Editing an antibody Fv against a PadR regulator domain

The binder covers a surface of helices, short strands and connecting loops on the transcription regulator PadR N-terminal domain-containing protein from Bacillota. The patch combines a largely basic helical stretch, several glutamates, tyrosine rings and exposed backbone. All structures and binding outcomes here are predictions, with no affinity measurements behind them.

Target: MNNREWLRTGSRYMLLSLLSEREMYGYEIIKELESRSEHVFEMKEGTLYPILHRLEKEGYLYAKTKTSEAGKDRKYYGLTRLGHKQLQEEKSVWKEFSESVEKVVSSTRFQNS

Starting Fv: VH: QVQLVQSGAEVKKPGSSVKVSCKASGGTKSSYDISWVRQAPGQGLEYLGEVNIFSGKANYNKKFKGRVTITADKSTSTAYMELSSLRSEDTAVYYCARESLEDGPGLSGLEYWGQGTMVTVSS VL: DVVMTQSPLSLPVTLGQPASISCRSSQSVLDSNGLTYVNWFQQRPGQSPRRLIYKVSNRSSGVPDRFSGSGSGTDFTLKISRVEAEDVGVYYCMQISPPTITFGQGTKLEIK

Predicted complex (target, then binder):
């Protein structure tokens, strides 16, 4: 499976969903993606931060400086109210995409060929 | 701390429009939403919509069917609510409100409120 | 749309006695992330609303500990353990089901 294609398609949905649960800083987001996907999604900082900055500029995220458990100041991200609305839209887009793919690959005509 | 200061009271005729401003100051320099809530005399609170101060993207209560336009000016941290085709039942105090970014995960609701702007619609 | 229904709409209370206000949503307001966004506001005569409680049970800064919130699913309660004269006003519940916000009708608390 092409990991980058799935990451590109679902990355906004996954990031919005994670940040709807709690505020996280970049390293935490990377670790949550890895652990929840059983290491299928291994997002790098170079990929993550441009997405976070775009989401923040679009108004879906807020950011603030907090002291982490390790005692260092870090930039934490969370969802704005607009971000929560966008999460529902991203969920719908992903559902439609995934259902459409399943119709093509699971069609009775496809399976019998 | 966070303060929201609204423009002054207005008296309007039916069919006209009104634009109320809400200037935010204090707090962090991060993205946030400004919500608009109104209250007719002796009545409850009614949500109108909101705008994100960074992006200018707005959401509206469907009840107002495009009569309300909510905008933001990021450079002055000011939100605006414009209500068109005014009717006598639009007579109300119009509040702006802002969420706190200090209340942990998820949505914490409307922590900071402006002083309110009385809009009177009379013929 | 989620409708928030408060009861009672009028609440006369003797000073020093407890008060309880109920708020019921027309559907579950439990978000898929496991959080519930139900808030309580106090509005004293002639003033802007003041948030008392957020996310069901968290007190806002500066709110006396005689105010408490509880509930889940569709049923939510604001309690005042001992009503004081300064508690006179109208109390509103509010829910957030992103991006919509809905208020209850209000409960007018009076000292009898």
């Amino acid at each position: 499976m092409n990991n980058r294609e799935w990451l590109r398609t679902g990355s906004r949905y996954m990031l919005l969903s994670l940040l709807s649960e709690r505020e996280m800083y970049g390293y935490e987001i990377i670790k949550e993606l890895e652990s929840r996907s059983e290491h299928v999604f291994e997002m790098k900082e170079g990929t993550l931060y441009p997405i976070l900055h775009r989401l923040e500029k679009e108004g879906y995220l807020y950011a603030k400086t907090k002291t982490s458990e390790a005692g260092k100041d870090r930039k934490y991200y969370g969802l704005t109210r607009l971000g929560h609305k966008q999460l529902q839209e991203e969920k719908s887009v992903w559902k439609e995409f995934s259902e459409s793919v399943e119709k093509v690959v699971s069609s009775t005509r496809f399976q019998n060929s | 701390q966070v303060q929201l200061v609204q423009s002054g009271a207005e008296v309007k005729k039916p069919g006209s429009s009104v634009k109320v401003s809400c200037k935010a100051s204090g707090g962090t320099k991060s993205s946030y939403d400004i919500s608009w809530v109104r209250q007719a005399p002796g009545q409850g609170l009614e949500y109108l919509g909101e705008v994100n101060i960074f992006s200018g993207k707005a959401n509206y209560n469907k009840k107002f069917k495009g009569r309300v336009t909510i905008t933001a000016d990021k450079s002055t941290s000011t939100a605006y609510m414009e209500l068109s085709s005014l009717r006598s039942e639009d007579t109300a105090v119009y509040y702006c409100a802002r969420e706190s970014l200090e209340d942990g995960p998820g949505l914490s609701g409307l922590e900071y409120w402006g002083q309110g702007t009385m809009v009177t619609v009379s013929s | 749309d989620v409708v928030m229904t408060q009861s009672p709409l009028s609440l006369p209370v003797t000073l020093g006695q407890p008060a309880s206000i109920s708020c019921r949503s027309s559907q579950s307001v439990l978000d898929s992330n496991g959080l519930t966004y139900v808030n309580w506001f106090q509005q004293r005569p002639g003033q802007s609303p003041r948030r008392l409680i957020y996310k069901v049970s968290n007190r806002s800064s500066g709110v006396p500990d005689r105010f408490s919130g509880s509930g889940s699913g569709t049923d939510f309660t604001l309690k005042i353990s001992r009503v004081e004269a300064e508690d006179v006003g109208v109390y509103y519940c509010m829910q957030i089901s992103p991006p919509t916000i809905t208020f209850g009708q209000g409960t007018k608390l009076e000292i009898k």

Binder residues carry HC or LC for the heavy or light chain, and unprefixed residues belong to the target. Numbering is sequential along each chain. At the start, HC D33, HC S35, HC E50, HC L107 and LC I101 surround target R81. Each trial is made from and compared with the reference, the best design so far.

Trial 1 is HC S55T/LC N33S. In CDR-H2, HC S55 rests against E58 and hydrogen bonds to its backbone. In CDR-L1, LC N33 bonds to the S20 backbone and lies against S20 and E21. Predicted binding is sharply reduced. The variant has no reliable pose. A branched threonine may crowd its loop, or the shorter serine may miss S20, but the effects cannot be separated.

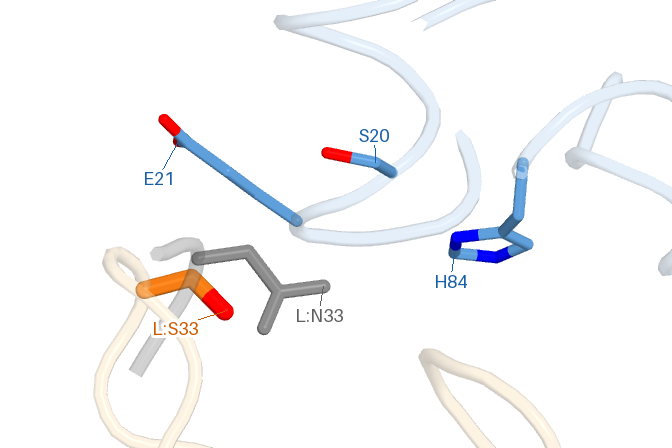
LC N33S overlaid on the reference pose, with the old side chain gray, the new one orange, and target S20, E21 and H84 blue. Throughout, dashed lines are the polar contacts of just the one model drawn; the discussion ignores those that don't recur across predictions.

Trial 2 is HC S31R/L101W. HC S31 in CDR-H1 grazes E56, G59, L61, Y62 and T80, while HC L101 in CDR-H3 leans on Y62 and bonds to K64 through its backbone. The pair is predicted to be strongly deleterious. No dependable binding mode emerges. Both replacements are larger, so crowding at either site is plausible.

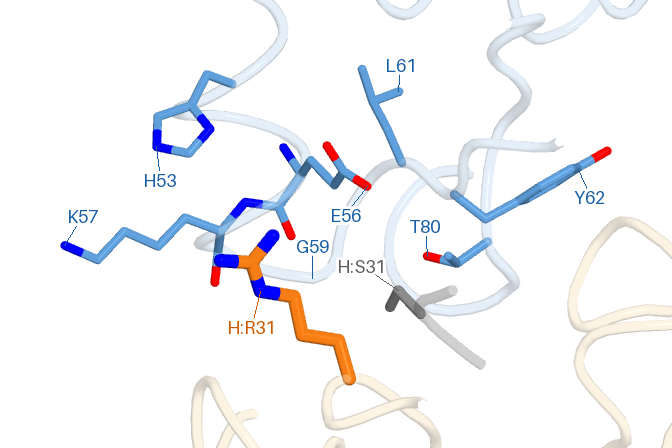
HC S31R with target E56, G59, L61, Y62 and T80.

Trial 3 is LC Y37L, at a CDR-L1 tyrosine in light contact with S20 and H84. Predicted affinity decreases. The placement of the Fv becomes uncertain. Such slight contacts hardly explain this, though the ring may help support the neighboring binder loops.

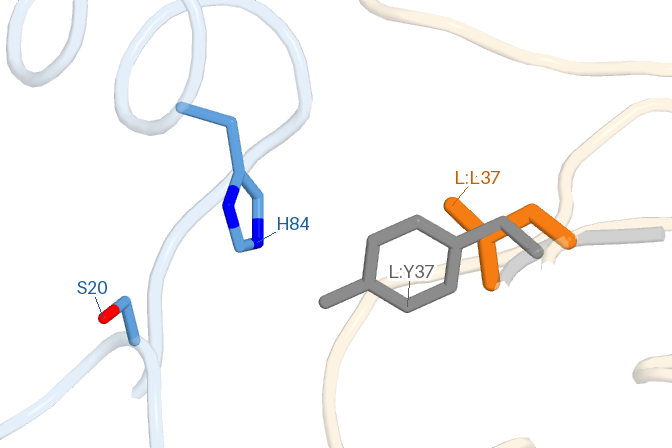
LC Y37L with target S20 and H84.

Trial 4 is HC K57A/A58T in CDR-H2. HC K57 hydrogen bonds to Y60 and lies against L82, and HC A58 has no lasting target contact. The pair is predicted to improve binding and becomes the reference. HC A57 only brushes E58 and L82, while the HC T58 backbone bonds to K85. L82 now meets HC D33 and HC E50 in place of HC N52, and HC S30 settles against A63. Removing the long lysine may let the helix seat differently, but neither edit can be credited alone.

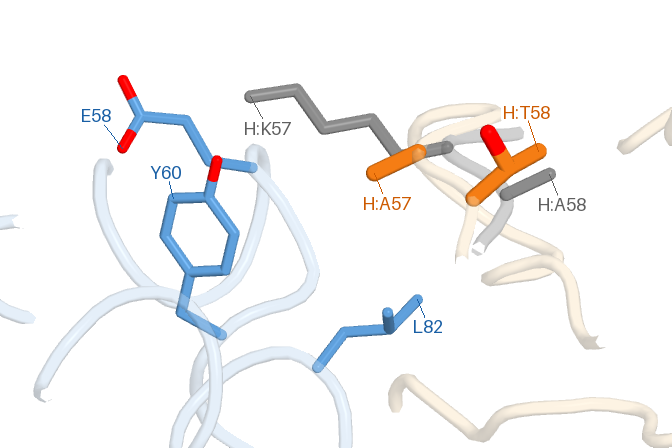
HC K57A/A58T with target E58, Y60 and L82.

Trial 5 is HC G106A/L107Y in CDR-H3. HC G106 bonds backbone to backbone with L79, and HC L107 sits against R81 and H84. The variant underperforms in silico. HC A106 merely skims L79, and HC Y107 finds no stable contact. Hydrogen bonds from HC D33 to L82, HC N59 to K85 and LC N33 to S20 also disappear, suggesting that added bulk here unsettles the wider interface.

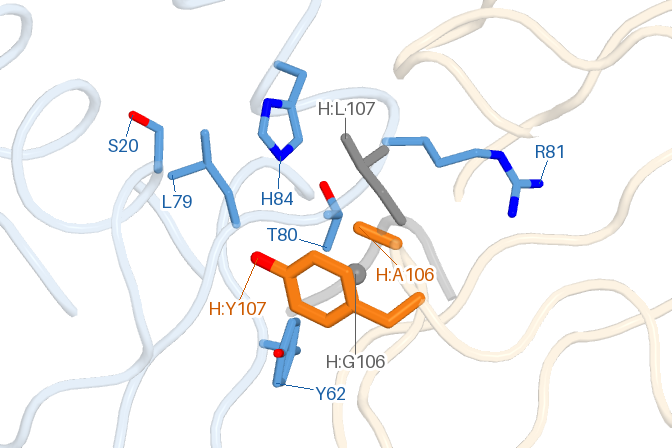
HC G106A/L107Y with target L79, R81 and H84.

Trial 6 is HC K29Y, at a CDR-H1 lysine with no persistent target contact. Predicted affinity decreases steeply. The tyrosine lies against Y62 and K64 and hydrogen bonds to K64. Other contacts appear too, but HC S30 loses its packing against A63 and HC T58 its bond to K85. Both arrived in trial 4 and may matter more than the gains, although the contacts do not explain so large a drop.

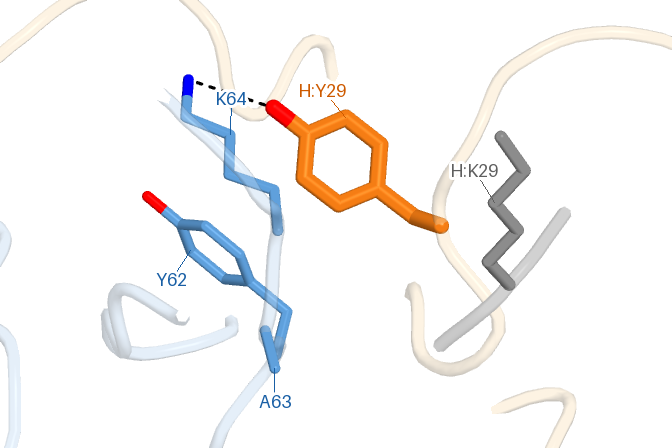
HC K29Y with target Y62, A63 and K64.

Trial 7 is HC P105N. In the reference, this CDR-H3 proline makes only glancing contact with E23, Y62 and L79. The edit is predicted to be beneficial and is carried forward. The asparagine bonds to the S20 backbone, and its own backbone bonds to Y62 and H84. Replacing proline frees the main chain and adds a polar side chain, which probably lets the loop meet these partners.

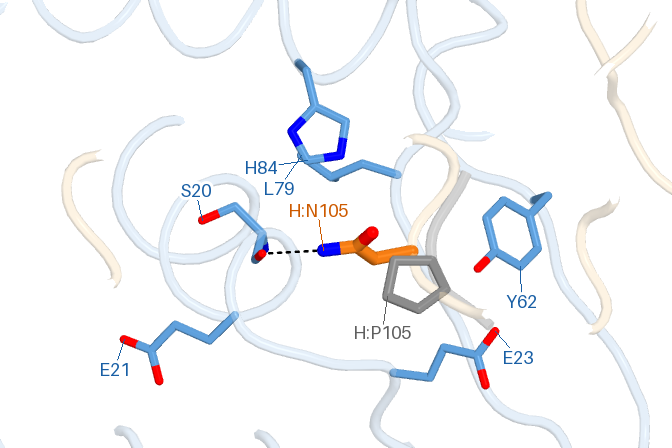
HC P105N with target S20, E23, Y62, L79 and H84.

Trial 8 is HC F54K/LC P99T. HC F54 in CDR-H2 has no consistent target partner, and LC P99 in CDR-L3 rests on K85. The pair is predicted to impair binding severely. No trustworthy pose results, so contacts cannot show whether losing the aromatic ring, the rigid proline or both is responsible.

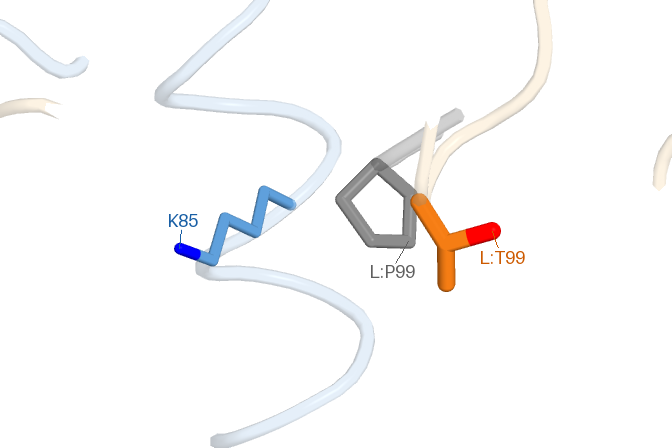
LC P99T overlaid on the reference pose, with target K85.

Trial 9 is HC F54K alone, replacing the same unengaged phenylalanine. Predicted binding is greatly reduced, so this edit needs no second one to do harm. The lysine forms a salt bridge with E56, but HC L101 leaves Y62 and LC N33 loses its bond to S20. The new charge pair may pull the Fv out of position, or the ring may be needed to shape the loop.

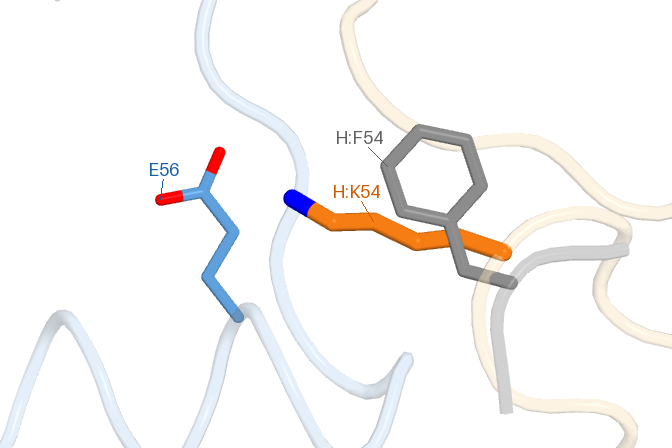
HC F54K with target E56.

Trial 10 is HC D33R/L107D. HC D33 bonds to the backbone of R81 and L82 and touches L82, while HC L107 lies against R81 and H84. The variant underperforms by a wide margin in silico. It cannot be placed with confidence. Arginine would bring positive charge near R81 and give up a hydrogen bond acceptor, while aspartate would remove nonpolar packing; either could be costly.

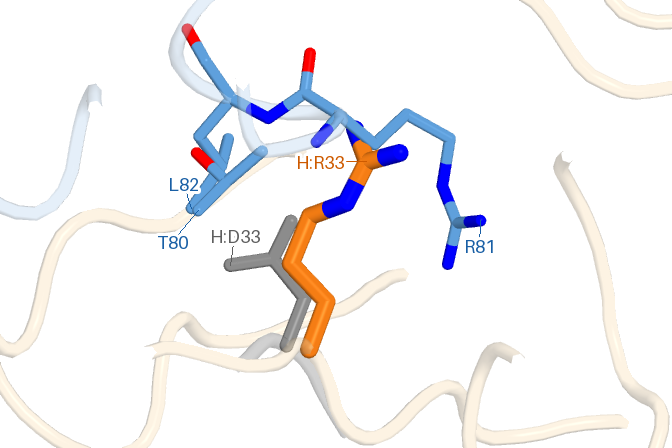
HC D33R overlaid on the reference pose, with target T80, R81 and L82.

Trial 11 is HC S55G, at the serine that touches E58 and bonds to its backbone. Predicted affinity increases, and the edit joins the reference. Glycine only grazes target K57, E58 and G59. However, HC S30 gains a hydrogen bond to E56 and HC A57 meets Y60, while LC N33 loses a bond to S20. A smaller, more flexible residue may ease the turn and let its neighbors fit better.

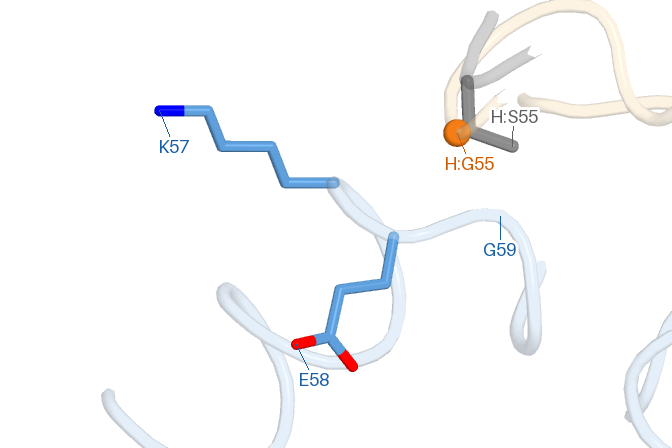
HC S55G with target K57, E58 and G59.

Trial 12 is HC T58Q, at the threonine whose backbone bonds to K85. The edit is predicted to be neutral, and the reference keeps threonine. Glutamine preserves that bond, and HC A57 gains contact with L82. A main-chain interaction probably explains why either side chain serves.

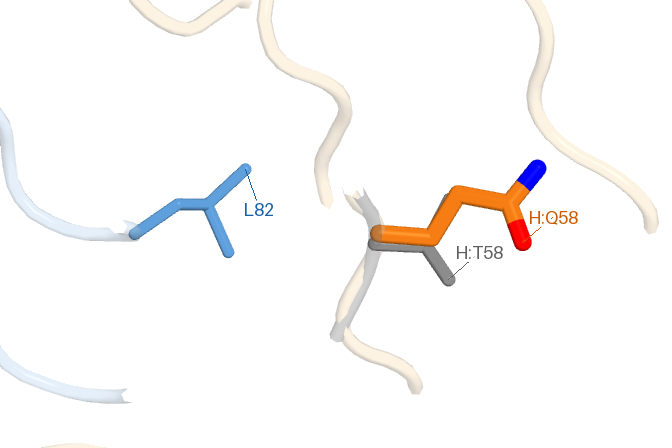
HC T58Q with target L82.

Trial 13 is HC G55N/L101K. HC G55 sits lightly by target K57, E58 and G59, and HC L101 contacts Y62 and bonds through its backbone to K64. Predicted binding is much reduced. The complex has no well-defined arrangement. Asparagine may crowd the turn, or lysine may be repelled by K64, but neither is tested alone.

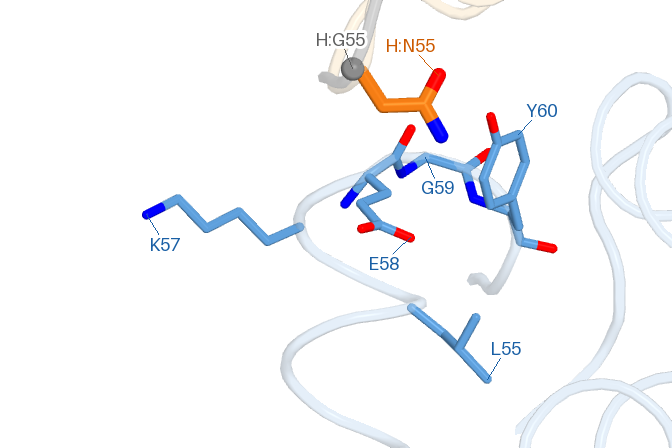
HC G55N overlaid on the reference pose, with target K57, E58, G59 and Y60.

Trial 14 is HC S31F, at the serine loosely bordered by E56, G59, L61, Y62 and T80. The edit is predicted to impair binding. Phenylalanine holds no lasting contact, and neighboring HC S30 loses its bond to E56 and its packing against Y62 and A63. The ring probably does not fit and displaces the loop.

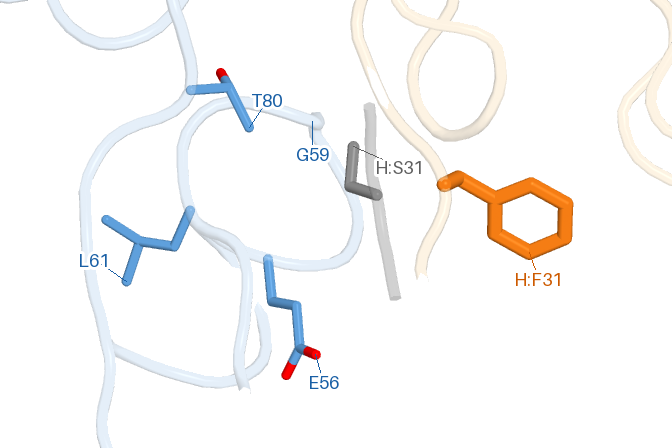
HC S31F with target E56, G59, L61 and T80.

Trial 15 is HC S31E, replacing the same lightly engaged serine. Predicted affinity decreases sharply. Glutamate presses against E56 and Y62 and bonds to the A63 backbone, while HC S30 loses its bonds to E56 and A63 and its packing against Y62. Despite gains by HC F54 and LC N33, repulsion from E56 and displacement of HC S30 likely dominate.

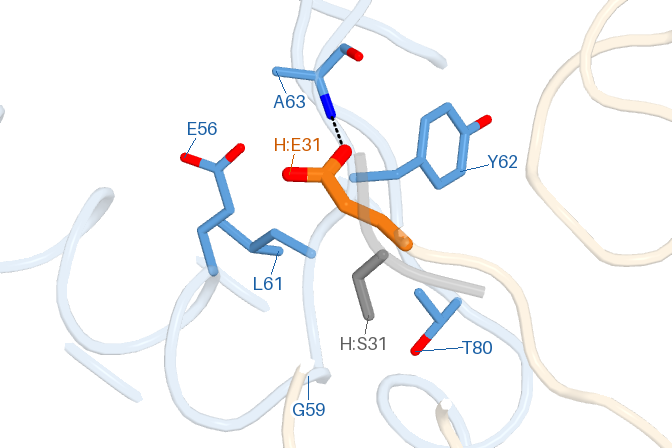
HC S31E with target E56, Y62 and A63.

The best design is the reference from trial 11, carrying HC S55G/K57A/A58T/P105N with an unchanged light chain. It far outperforms the start in silico, and its interface is modelled with confidence.

Final Fv: VH: QVQLVQSGAEVKKPGSSVKVSCKASGGTKSSYDISWVRQAPGQGLEYLGEVNIFGGATNYNKKFKGRVTITADKSTSTAYMELSSLRSEDTAVYYCARESLEDGNGLSGLEYWGQGTMVTVSS VL: DVVMTQSPLSLPVTLGQPASISCRSSQSVLDSNGLTYVNWFQQRPGQSPRRLIYKVSNRSSGVPDRFSGSGSGTDFTLKISRVEAEDVGVYYCMQISPPTITFGQGTKLEIK

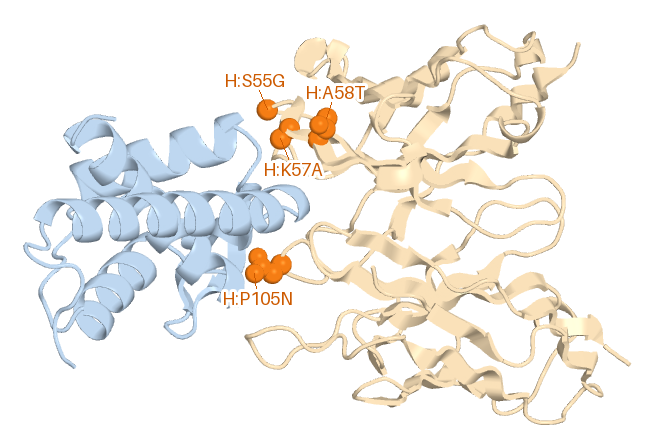
The final complex, with the target pale blue, the binder pale orange and the side chains that differ from the start as orange spheres.

The predictions favor an acidic, polar cradle for target R81 and L82. HC E50 and HC E99 form salt bridges with R81, HC S35 hydrogen bonds to it, and HC D33 engages the backbone. Nonpolar HC L107, LC I101, LC P98 and LC P99 cover R81, H84 and K85, with HC N59 and the HC T58 backbone bonding to K85. At the edges, HC S30 and HC L101 hold the strand from Y62 to K64, and LC N33 reaches S20. Most of these roles rest on modelled contacts rather than isolated edits.

Single edits favor glycine at HC 55, asparagine at HC 105, a small serine at HC 31, and the existing aromatic rings at HC 54 and LC 37. Alanine at HC 57 is favored together with threonine or glutamine at HC 58. The predictions disfavor bulk or negative charge at HC 31, joint enlargement of HC 106 and HC 107, and the paired charge changes at HC 33 and HC 107. They also disfavor new contacts that come at the expense of established ones, as with tyrosine at HC 29 or lysine at HC 54.